# Designing a minibinder for a Moraxella DUF4440 protein

A surface that mixes hydrocarbon with charge makes two demands on a binder. Nonpolar side chains need close packing, while charged groups need partners or continued access to water. The target here, a DUF4440 domain-containing protein from Moraxella, posed this problem across several strands, their loops and an adjacent helix.

Target sequence: MGLGLVAALGAATLISAPAHAISESSVQAYAAAMNQAANSQNIGQISRLISDEVIVSLTRNGKTANLDKNGYLQLLQKSWSKSTNYCYNIRISDVVITGNQARAQVVTTETWTENGKPVKLITTSRATLSESGSNAVLLRSVSQVTIN

Starting binder, 94 residues: SRLRRRRGAPVDDYNLWKFMLYAKNEEDADFADVLAKAAEGLSEEEVDRLVDIFFDAESLDEAIREAARYLGEVLGEDAEEVEEDLRELLRELQ

Computed backbone of the complex, before any changes:
């Protein structure tokens, strides 16, 4: 274990031993980007925030579905086409960084009008984010869905 | 008739989620499971039509009747026979 850094710390290059993009700040940047993309219903922006190898597990009323990237994106577009006044909020907490991945608790709240009726959907999930260049993208989500 | 052979068939998770969004309770969720089984082998457009039927229905009873009518058209079967098959499959999950 080479720990002889006492006097050599003047070299700023030692501060960035893991030069990976994933950090708590990049996870919060992911949350902000997802919030913007979802509220603008911009599928291209959503697509860039999601790994091509993503798996989204959604559980509701005792049933679980597993969606890949194309399935998840198509589901979002279908849902948006049936909605008006769509609003999205995402909060991320309990972030744990391990190597080039982050795990976190995620709560999303979506509200919209569908067939003249207000809908509120709350999703709580455990997400895994991975670095992609200088960004964090969603690699896995295990979710419980509640509708009010 | 042909739908009865789908009892115990594996459920496509993608189709299940497409139906599950509109389930309001466990009975609706059981019917989403029935619809996902019934959708085996249907085109994506046919599955989306069933999703719209389930979405547009104001009750589970209406959803069953309208799904049976549509499936009868697609499968070349009598709608009343398809409806009874759907109700039997649902009963078996409960």
């Amino acid at each position: 274990m080479g720990l002889g850094l006492v006097a050599a710390l003047g070299a700023a290059t030692l501060i960035s031993a893991p030069a990976h993009a994933i950090s708590e700040s990049s996870v919060q940047a992911y949350a902000a980007a997802m919030n913007q993309a979802a509220n603008s219903q911009n599928i291209g922006q959503i697509s860039r925030l999601i790994s091509d190898e993503v798996i989204v597990s959604l559980t509701r009323n005792g049933k679980t579905a597993n969606l890949d990237k194309n399935g998840y994106l198509q589901l979002l577009q279908k849902s948006w086409s049936k909605s008006t006044n769509y609003c999205y909020n995402i909060r991320i907490s309990d972030v744990v960084i391990t190597g080039n991945q982050a795990r976190a608790q995620v709560v999303t709240t979506e509200t919209w009008t569908e067939n003249g009726k207000p809908v509120k959907l709350i999703t709580t999930s455990r997400a895994t984010l991975s670095e992609s260049g200088s960004n964090a993208v969603l690699l896995r989500s295990v979710s419980q869905v509640t509708i009010n | 008739s042909r739908l009865r052979r789908r009892r115990g068939a594996p459920v496509d998770d993608y189709n299940l989620w497409k139906f599950m969004l509109y389930a309001k309770n466990e009975e609706d969720a059981d019917f989403a499971d029935v619809l996902a089984k019934a959708a085996e082998g249907l085109s994506e457009e046919e599955v989306d039509r069933l999703v719209d039927i389930f979405f547009d229905a104001e009750s589970l009873d209406e959803a069953i009747r309208e799904a049976a009518r549509y499936l009868g058209e697609v499968l070349g079967e009598d709608a009343e026979e398809v409806e009874e098959d759907l109700r039997e499959l649902l009963r078996e999950l409960q």

All structures and binding outcomes described here were computed, not measured. Each mutant was built from the best design so far, the incumbent, and compared with it. Edited residues always belong to the binder, and the residues they contact belong to the target.

## Ala23 to Arg and Ala29 to Glu

Ala23, in a binder loop, formed backbone hydrogen bonds to target Arg60 and Asn61, and Ala29 in helix 3 rested against Asn61. Predicted affinity fell, and the starting design remained the incumbent. The mutant could not be placed reliably on the target. Two long, charged side chains may have been hard to accommodate where alanines had sat.

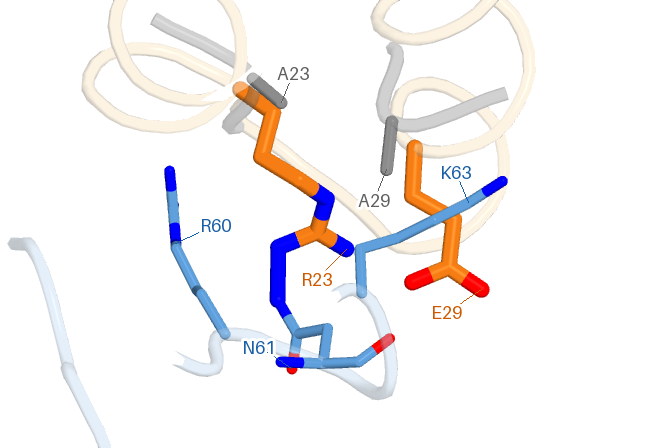
Ala23 to Arg and Ala29 to Glu near target Arg60, Asn61 and Lys63, with old side chains gray, new ones orange and target residues blue. These views use one predicted model apiece and draw its polar contacts as dashes; only those that persist from model to model count as bonds in the text.

## Tyr14 to Lys and Met20 to Tyr

In helix 2, Tyr14 lay against target Gly71 and hydrogen-bonded to Gln74, while Met20 touched Arg60 and Lys63. This mutant was less likely to bind, by the model, and was dropped. Its position on the target was uncertain, so contacts could not show whether losing one ring or adding the other mattered more.

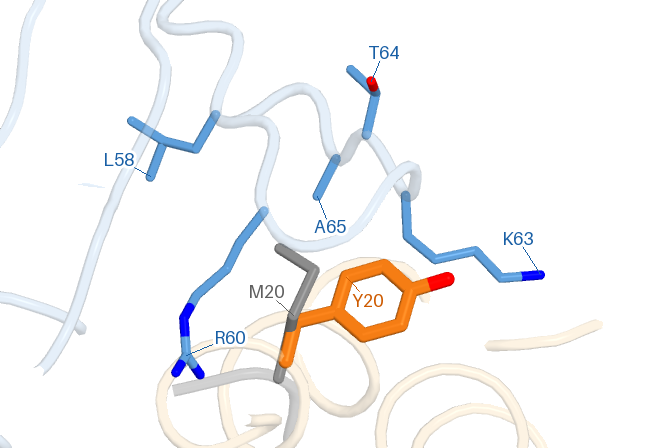
Met20 to Tyr near target Leu58, Arg60, Lys63, Thr64 and Ala65.

## Tyr14 to Phe and Tyr22 to Trp

Tyr14 contacted target Gly71 and Gln74, whereas Tyr22, further along helix 2, only grazed Lys82 and Glu114. Predicted affinity was essentially unchanged, so the incumbent stayed. Phe14 lost the hydrogen bond but packed against Gln74 and Leu75, and Trp22 reached Glu114, Val119 and Ile147. Extra contact alone did not guarantee a gain.

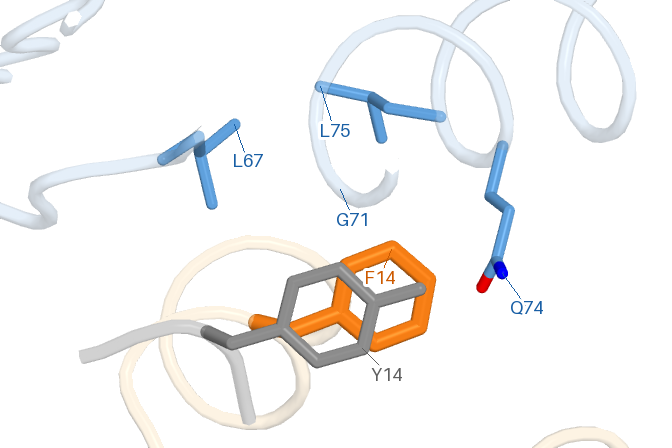
Tyr14 to Phe near target Leu67, Gly71, Gln74 and Leu75.

## Trp17 to Tyr and Leu21 to Ile

Trp17 in helix 2 covered a nonpolar patch of target Leu58, Ala65, Leu67, Leu75 and Val145, and Leu21 touched Leu75 one turn later. The pair was expected to enhance affinity, and this mutant became the incumbent.

Tyr17 kept all those partners except Val145, while Ile21 only brushed Leu121. Binder Met20 exchanged its contact with Lys63 for one with Leu58, and binder Ala29 reached Arg60. The smaller ring may have let the helix settle differently, although neither edit was tested alone.

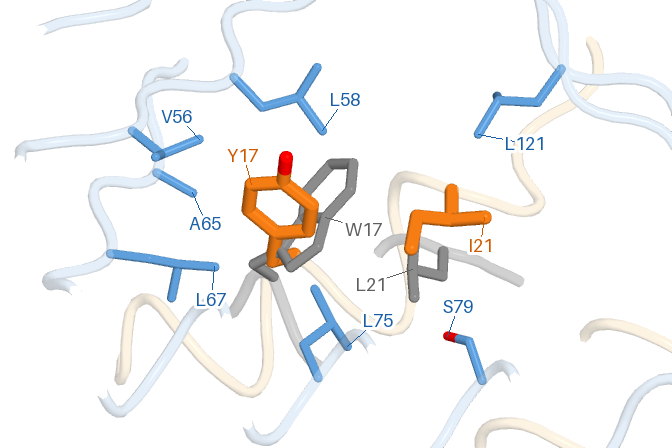
Trp17 to Tyr and Leu21 to Ile near target Leu58, Ala65, Leu67, Leu75 and Leu121.

## Leu16 to Ser and Asp33 to Asn

Leu16 in helix 2 leaned on target Ala65, and Asp33 in helix 3 lay against Lys63. Predicted affinity fell sharply, and the mutant was set aside. No dependable complex emerged. Serine offered less nonpolar surface and asparagine removed a negative charge beside a lysine, so either could have been costly.

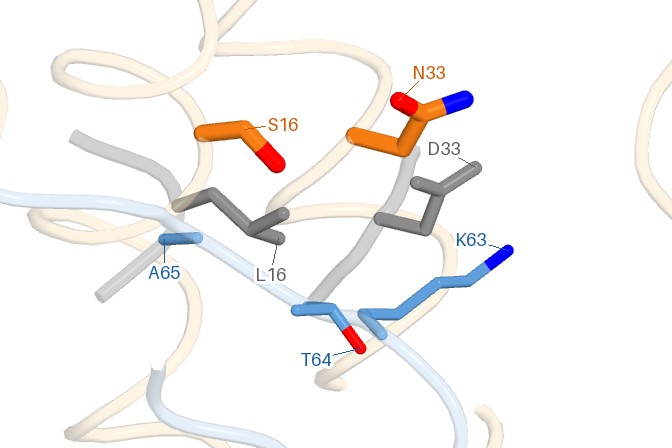
Leu16 to Ser and Asp33 to Asn near target Lys63, Thr64 and Ala65.

## Lys24 to Trp and Asp56 to Tyr

Loop residue Lys24 had only glancing contact with target Ile147, as did Asp56 of helix 4 with Asn115 and Lys117. By the model, the mutant was far less likely to bind, and it was discarded. Its placement was unresolved. Trading two charges for bulky rings may have crowded the rim of the interface.

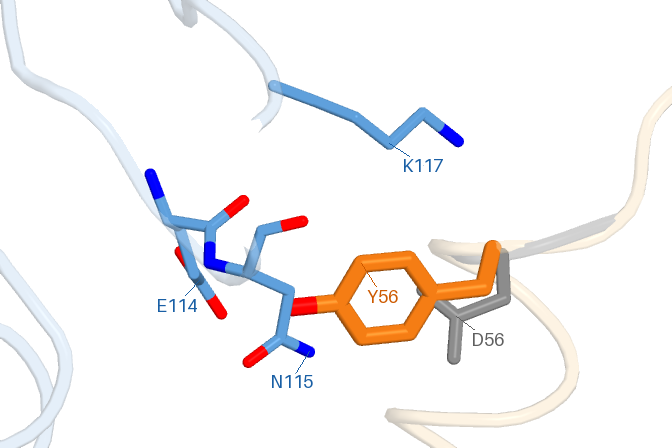
Asp56 to Tyr, laid onto the earlier design's pose, near target Glu114, Asn115 and Lys117.

## Tyr14 to Glu and Met20 to Tyr

In this incumbent, Tyr14 packed against target Leu67, Gly71 and Leu75, and Met20 against Leu58 and Arg60. These edits were expected to reduce affinity and were not kept. Tyr20 retained both partners and added Val145, but Glu14 held only Leu67. A carboxylate probably suited that nonpolar surface poorly, though Tyr20 had now appeared in two weaker-ranked mutants and could have shared the blame.

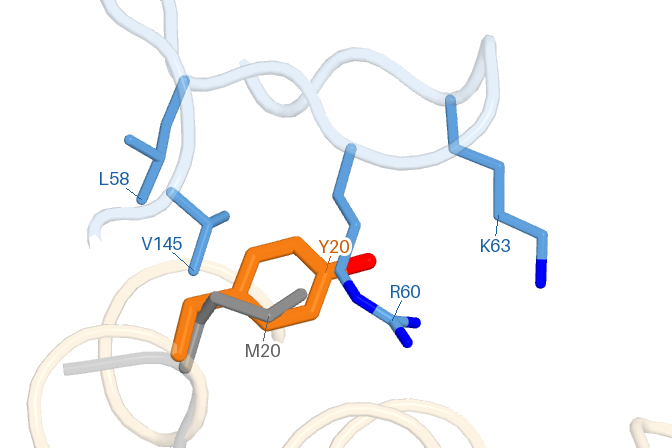
Met20 to Tyr near target Leu58, Arg60, Lys63 and Val145.

## Leu16 to Ile and Ile21 to Thr

Leu16 contacted target Ala65, while Ile21 scarcely reached Leu121. A large fall in predicted affinity left the incumbent in place, and the mutant had no trustworthy pose. Branching nearer the backbone at position 16 or added polarity at position 21 might have disturbed helix 2 or its packing.

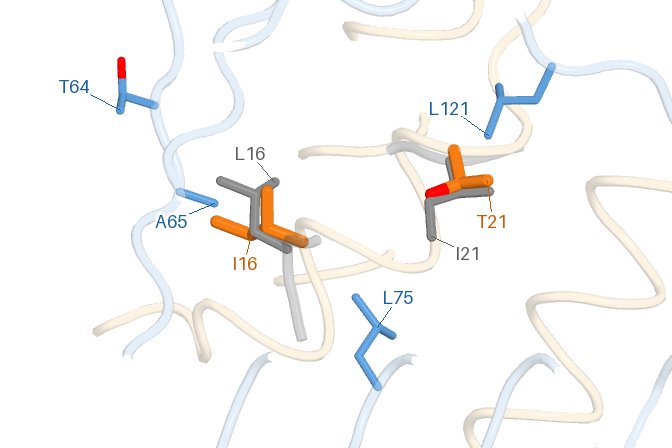
Leu16 to Ile and Ile21 to Thr near target Thr64, Ala65, Leu75 and Leu121.

## Ile21 to Leu and Glu44 to Leu

Ile21 lightly touched target Leu121, and Glu44 in helix 4 formed a salt bridge with Lys78. Predicted affinity dropped, so neither edit was retained.

The binder shifted. Leu21 packed against Leu121 and Ile147 and made a backbone hydrogen bond to Arg60, while Leu44 touched Lys78 without pairing its charge. Binder Tyr17 lost Ala65, and both it and Tyr14 lost Leu67. The missing salt bridge and displaced rings plausibly outweighed the new packing.

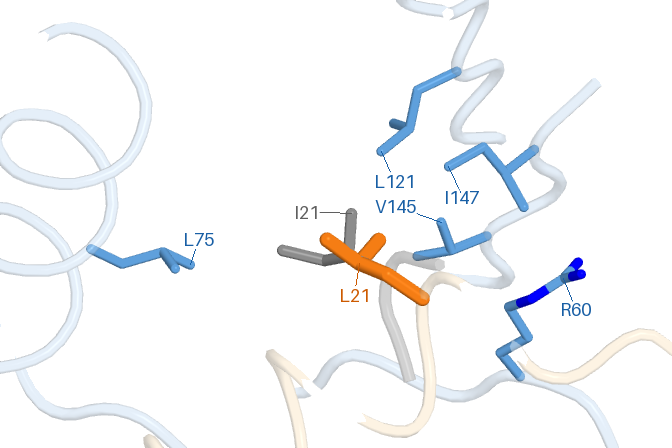
Ile21 to Leu near target Arg60, Leu75, Leu121, Val145 and Ile147.

## Ala29 to Val

The methyl group of Ala29 sat on helix 3, where the residue touched target Arg60. Predicted affinity rose greatly, making this mutant the incumbent.

Val29 packed against Arg60, Asn61 and Lys63. Binder Met20 regained Lys63, Asp33 formed a salt bridge with it, and Tyr17 reached target Val56, although Phe55 lost a backbone hydrogen bond to Lys117. Here the credit belonged to a single edit. Arginine and lysine have hydrocarbon stems, and valine probably filled space against them, perhaps steadying Lys63 for its other partners.

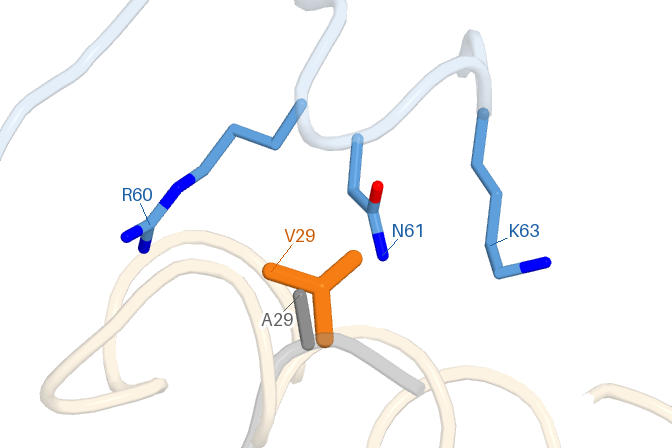
Ala29 to Val near target Arg60, Asn61 and Lys63.

## Val29 to Ile

Val29 was nestled among target Arg60, Asn61 and Lys63. With isoleucine, the design was about as likely to bind, by the model, and valine stayed. Ile29 had the same partners, suggesting that the site had room for another carbon but little use for it.

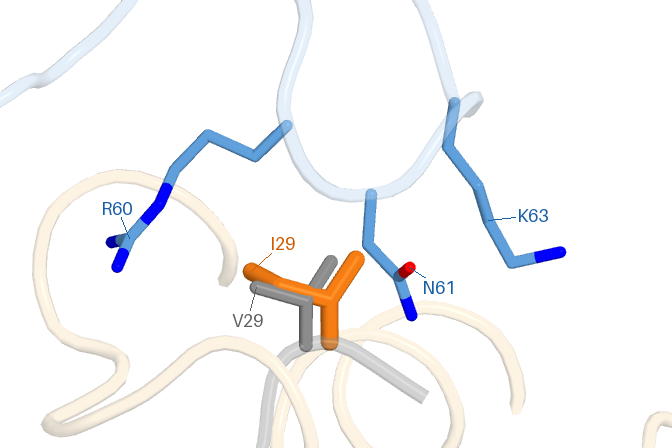
Val29 to Ile near target Arg60, Asn61 and Lys63.

## Asn25 to Leu and Asp33 to Asn

Loop residue Asn25 skimmed target Arg60, while Asp33 both packed against Lys63 and paired with its charge. The edits were expected to reduce affinity severely and were rejected. No reliable pose was found. Both mutants carrying Asn33 had now fared very poorly, which suggested that the charge mattered, though each had a second edit.

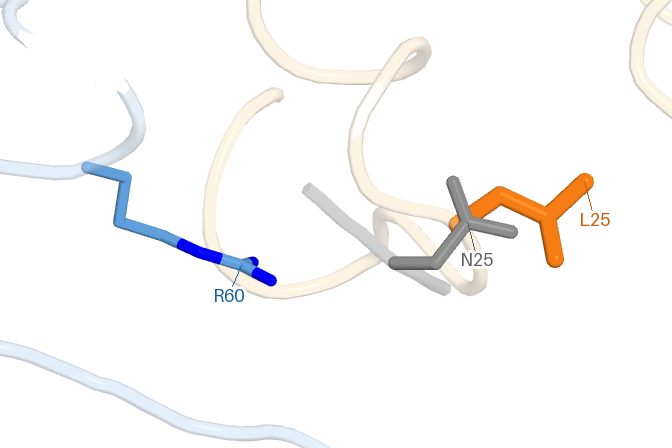
Asn25 to Leu, laid onto the earlier design's pose, near target Arg60.

## Asp56 to Thr

Asp56 made a backbone hydrogen bond to target Lys117. Predicted affinity hardly moved, and the incumbent was kept. Thr56 was only marginally in contact with Lys117, so neither that bond nor the negative charge appeared essential.

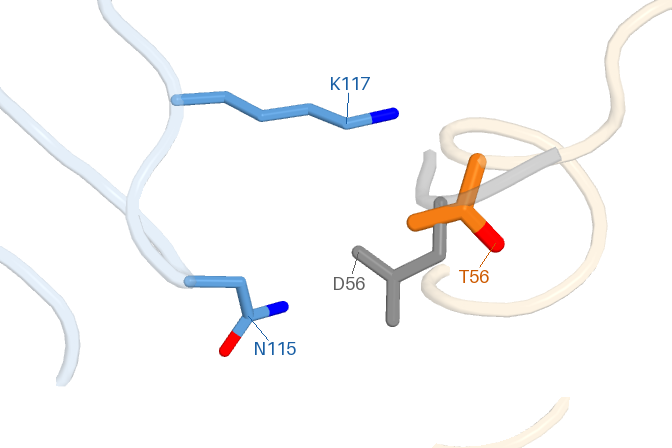
Asp56 to Thr near target Asn115 and Lys117.

## Lys18 to Arg and Tyr22 to Lys

On helix 2, Lys18 just grazed target Leu75, and Tyr22 lay against Glu114 and hydrogen-bonded to it. The mutant was more likely to bind, by the model, and took over as incumbent.

Lys22 formed a salt bridge with Glu114. Arg18 packed against Lys78, despite lying near the like charge of Lys82, and binder Phe55 gained contact with Asn115. Charge pairing was a plausible source of the gain, but its effect could not be separated from that of Arg18.

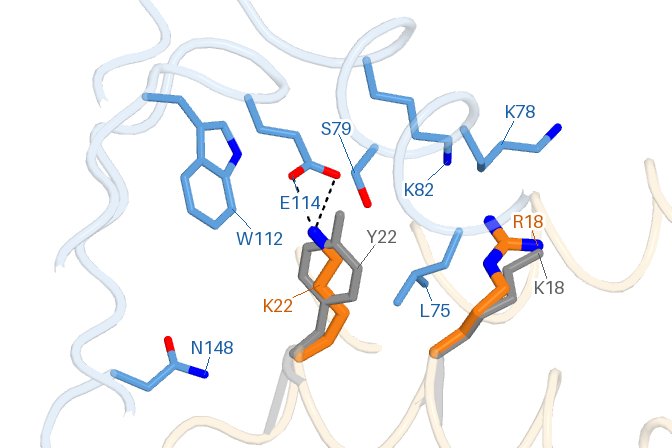
Lys18 to Arg and Tyr22 to Lys near target Leu75, Lys78, Lys82 and Glu114.

## Arg6 to Leu

Arg6 in helix 1 had no lasting contact with the target. The edit was expected to leave affinity about the same and was not adopted. Leu6 found no steady partner either, as suited a position outside the interface.

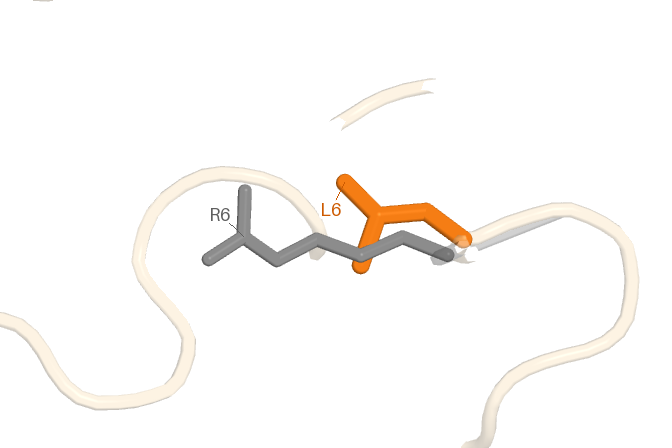
Arg6 to Leu, with no target residue close enough to be drawn.

## Asp13 to Val and Glu44 to Ile

Asp13 in helix 2 touched target Ala65 and hydrogen-bonded to the backbone of Asn66, while Glu44 paired with Lys78. Predicted affinity fell steeply, and the incumbent stood.

The binder moved, and neither new residue held a steady contact. Binder Arg18 also lost Lys78, Asp30 lost its hydrogen bond to Asn61, and Phe55 lost Asn115. One or both acids probably helped position the binder through polar bonds that hydrocarbon side chains could not make.

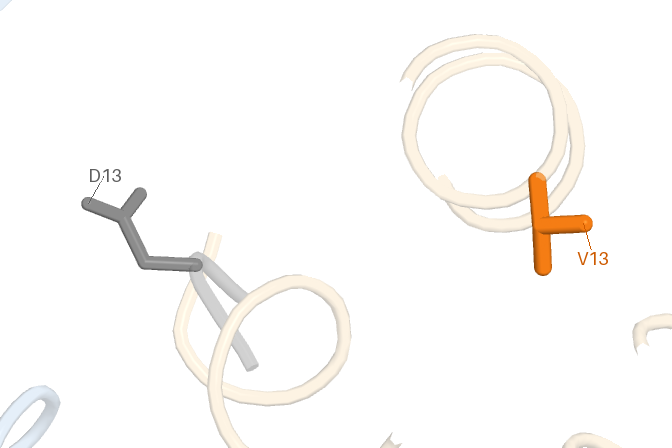
Asp13 to Val, with the old binder laid onto the new pose and no target residue close enough to be drawn.

## Tyr14 to Trp and Asn25 to His

Tyr14 fitted against target Leu67, Gly71, Gln74 and Leu75, and Asn25 lay just within reach of Arg60. Binding became much less likely, by the model, and the edits were dropped. The complex was too uncertain to explain why. Tryptophan may have been too large, but an effect of histidine on the loop was also possible.

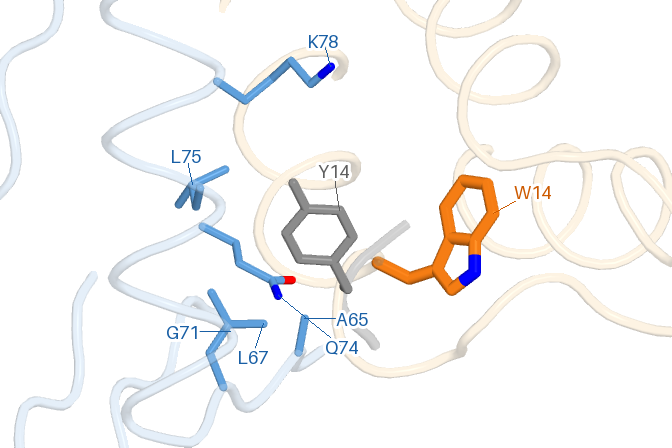
Tyr14 to Trp, laid onto the earlier design's pose, near target Leu67, Gly71, Gln74 and Leu75.

## Lys22 to Asn and Asn25 to Gln

Lys22 held the salt bridge to target Glu114, and Asn25 brushed Arg60. Predicted affinity declined, leaving the incumbent unchanged. Gln25 still only brushed Arg60, but Asn22 had no steady partner. Binder Phe55 lost Asn115 and Lys117, and Ala23 lost a backbone hydrogen bond to Asn148. Removing the salt bridge seemed the likelier cause.

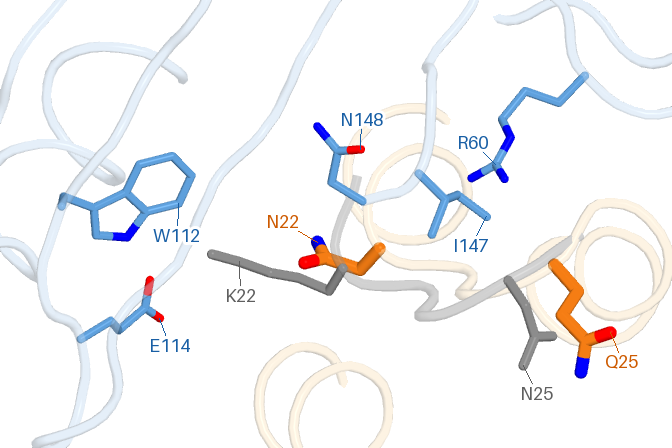
Lys22 to Asn and Asn25 to Gln near target Arg60, Trp112, Glu114, Ile147 and Asn148.

## The final design and what the target favored

The best design was the incumbent that arose from Lys18 to Arg and Tyr22 to Lys, and it also carried Trp17 to Tyr, Leu21 to Ile and Ala29 to Val. Its predicted affinity was far above that of the start, and its interface was modelled with confidence.

Final sequence: SRLRRRRGAPVDDYNLYRFMIKAKNEEDVDFADVLAKAAEGLSEEEVDRLVDIFFDAESLDEAIREAARYLGEVLGEDAEEVEEDLRELLRELQ

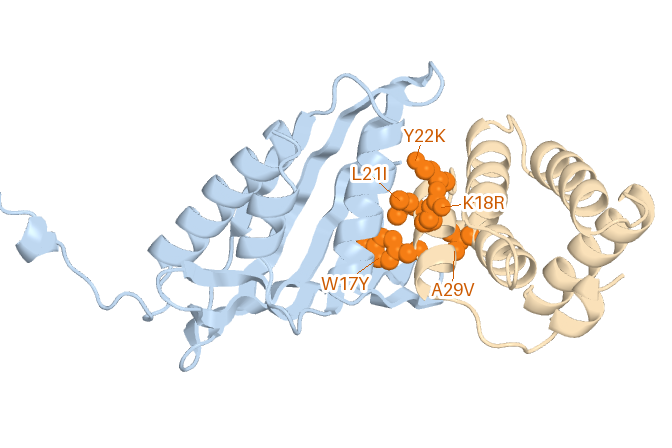
The final complex, with the target pale blue, the binder pale orange and side chains that differ from the start as orange spheres.

The predictions favored a packed core on binder helix 2, with Tyr14 and Tyr17 against target Leu67 and Leu75, Leu16 against Ala65, and Met20 along Leu58 and Arg60. Phenylalanine appeared tolerable at position 14, and isoleucine accompanied the best designs at position 21. The clearest preference was for a branched nonpolar residue, valine or isoleucine, at position 29 beside target Arg60, Asn61 and Lys63.

Around this core, they favored complementary polar groups. Binder Glu26, Asp30 and Asp33 faced target Arg60 and Lys63, and binder Glu44, Asp48 and Asp52 faced target Lys78 and Lys82. Binder Lys22 paired with Glu114, near the surface covered by binder Phe55, and binder Asp13 bonded to the backbone of Asn66.

The warnings came from paired edits and were therefore less certain. The predictions argued against removing the charges at binder positions 13, 22, 33 and 44, placing a charge at 14 or 29, replacing Leu16, or introducing bulkier rings at 14, 20, 24 and 56.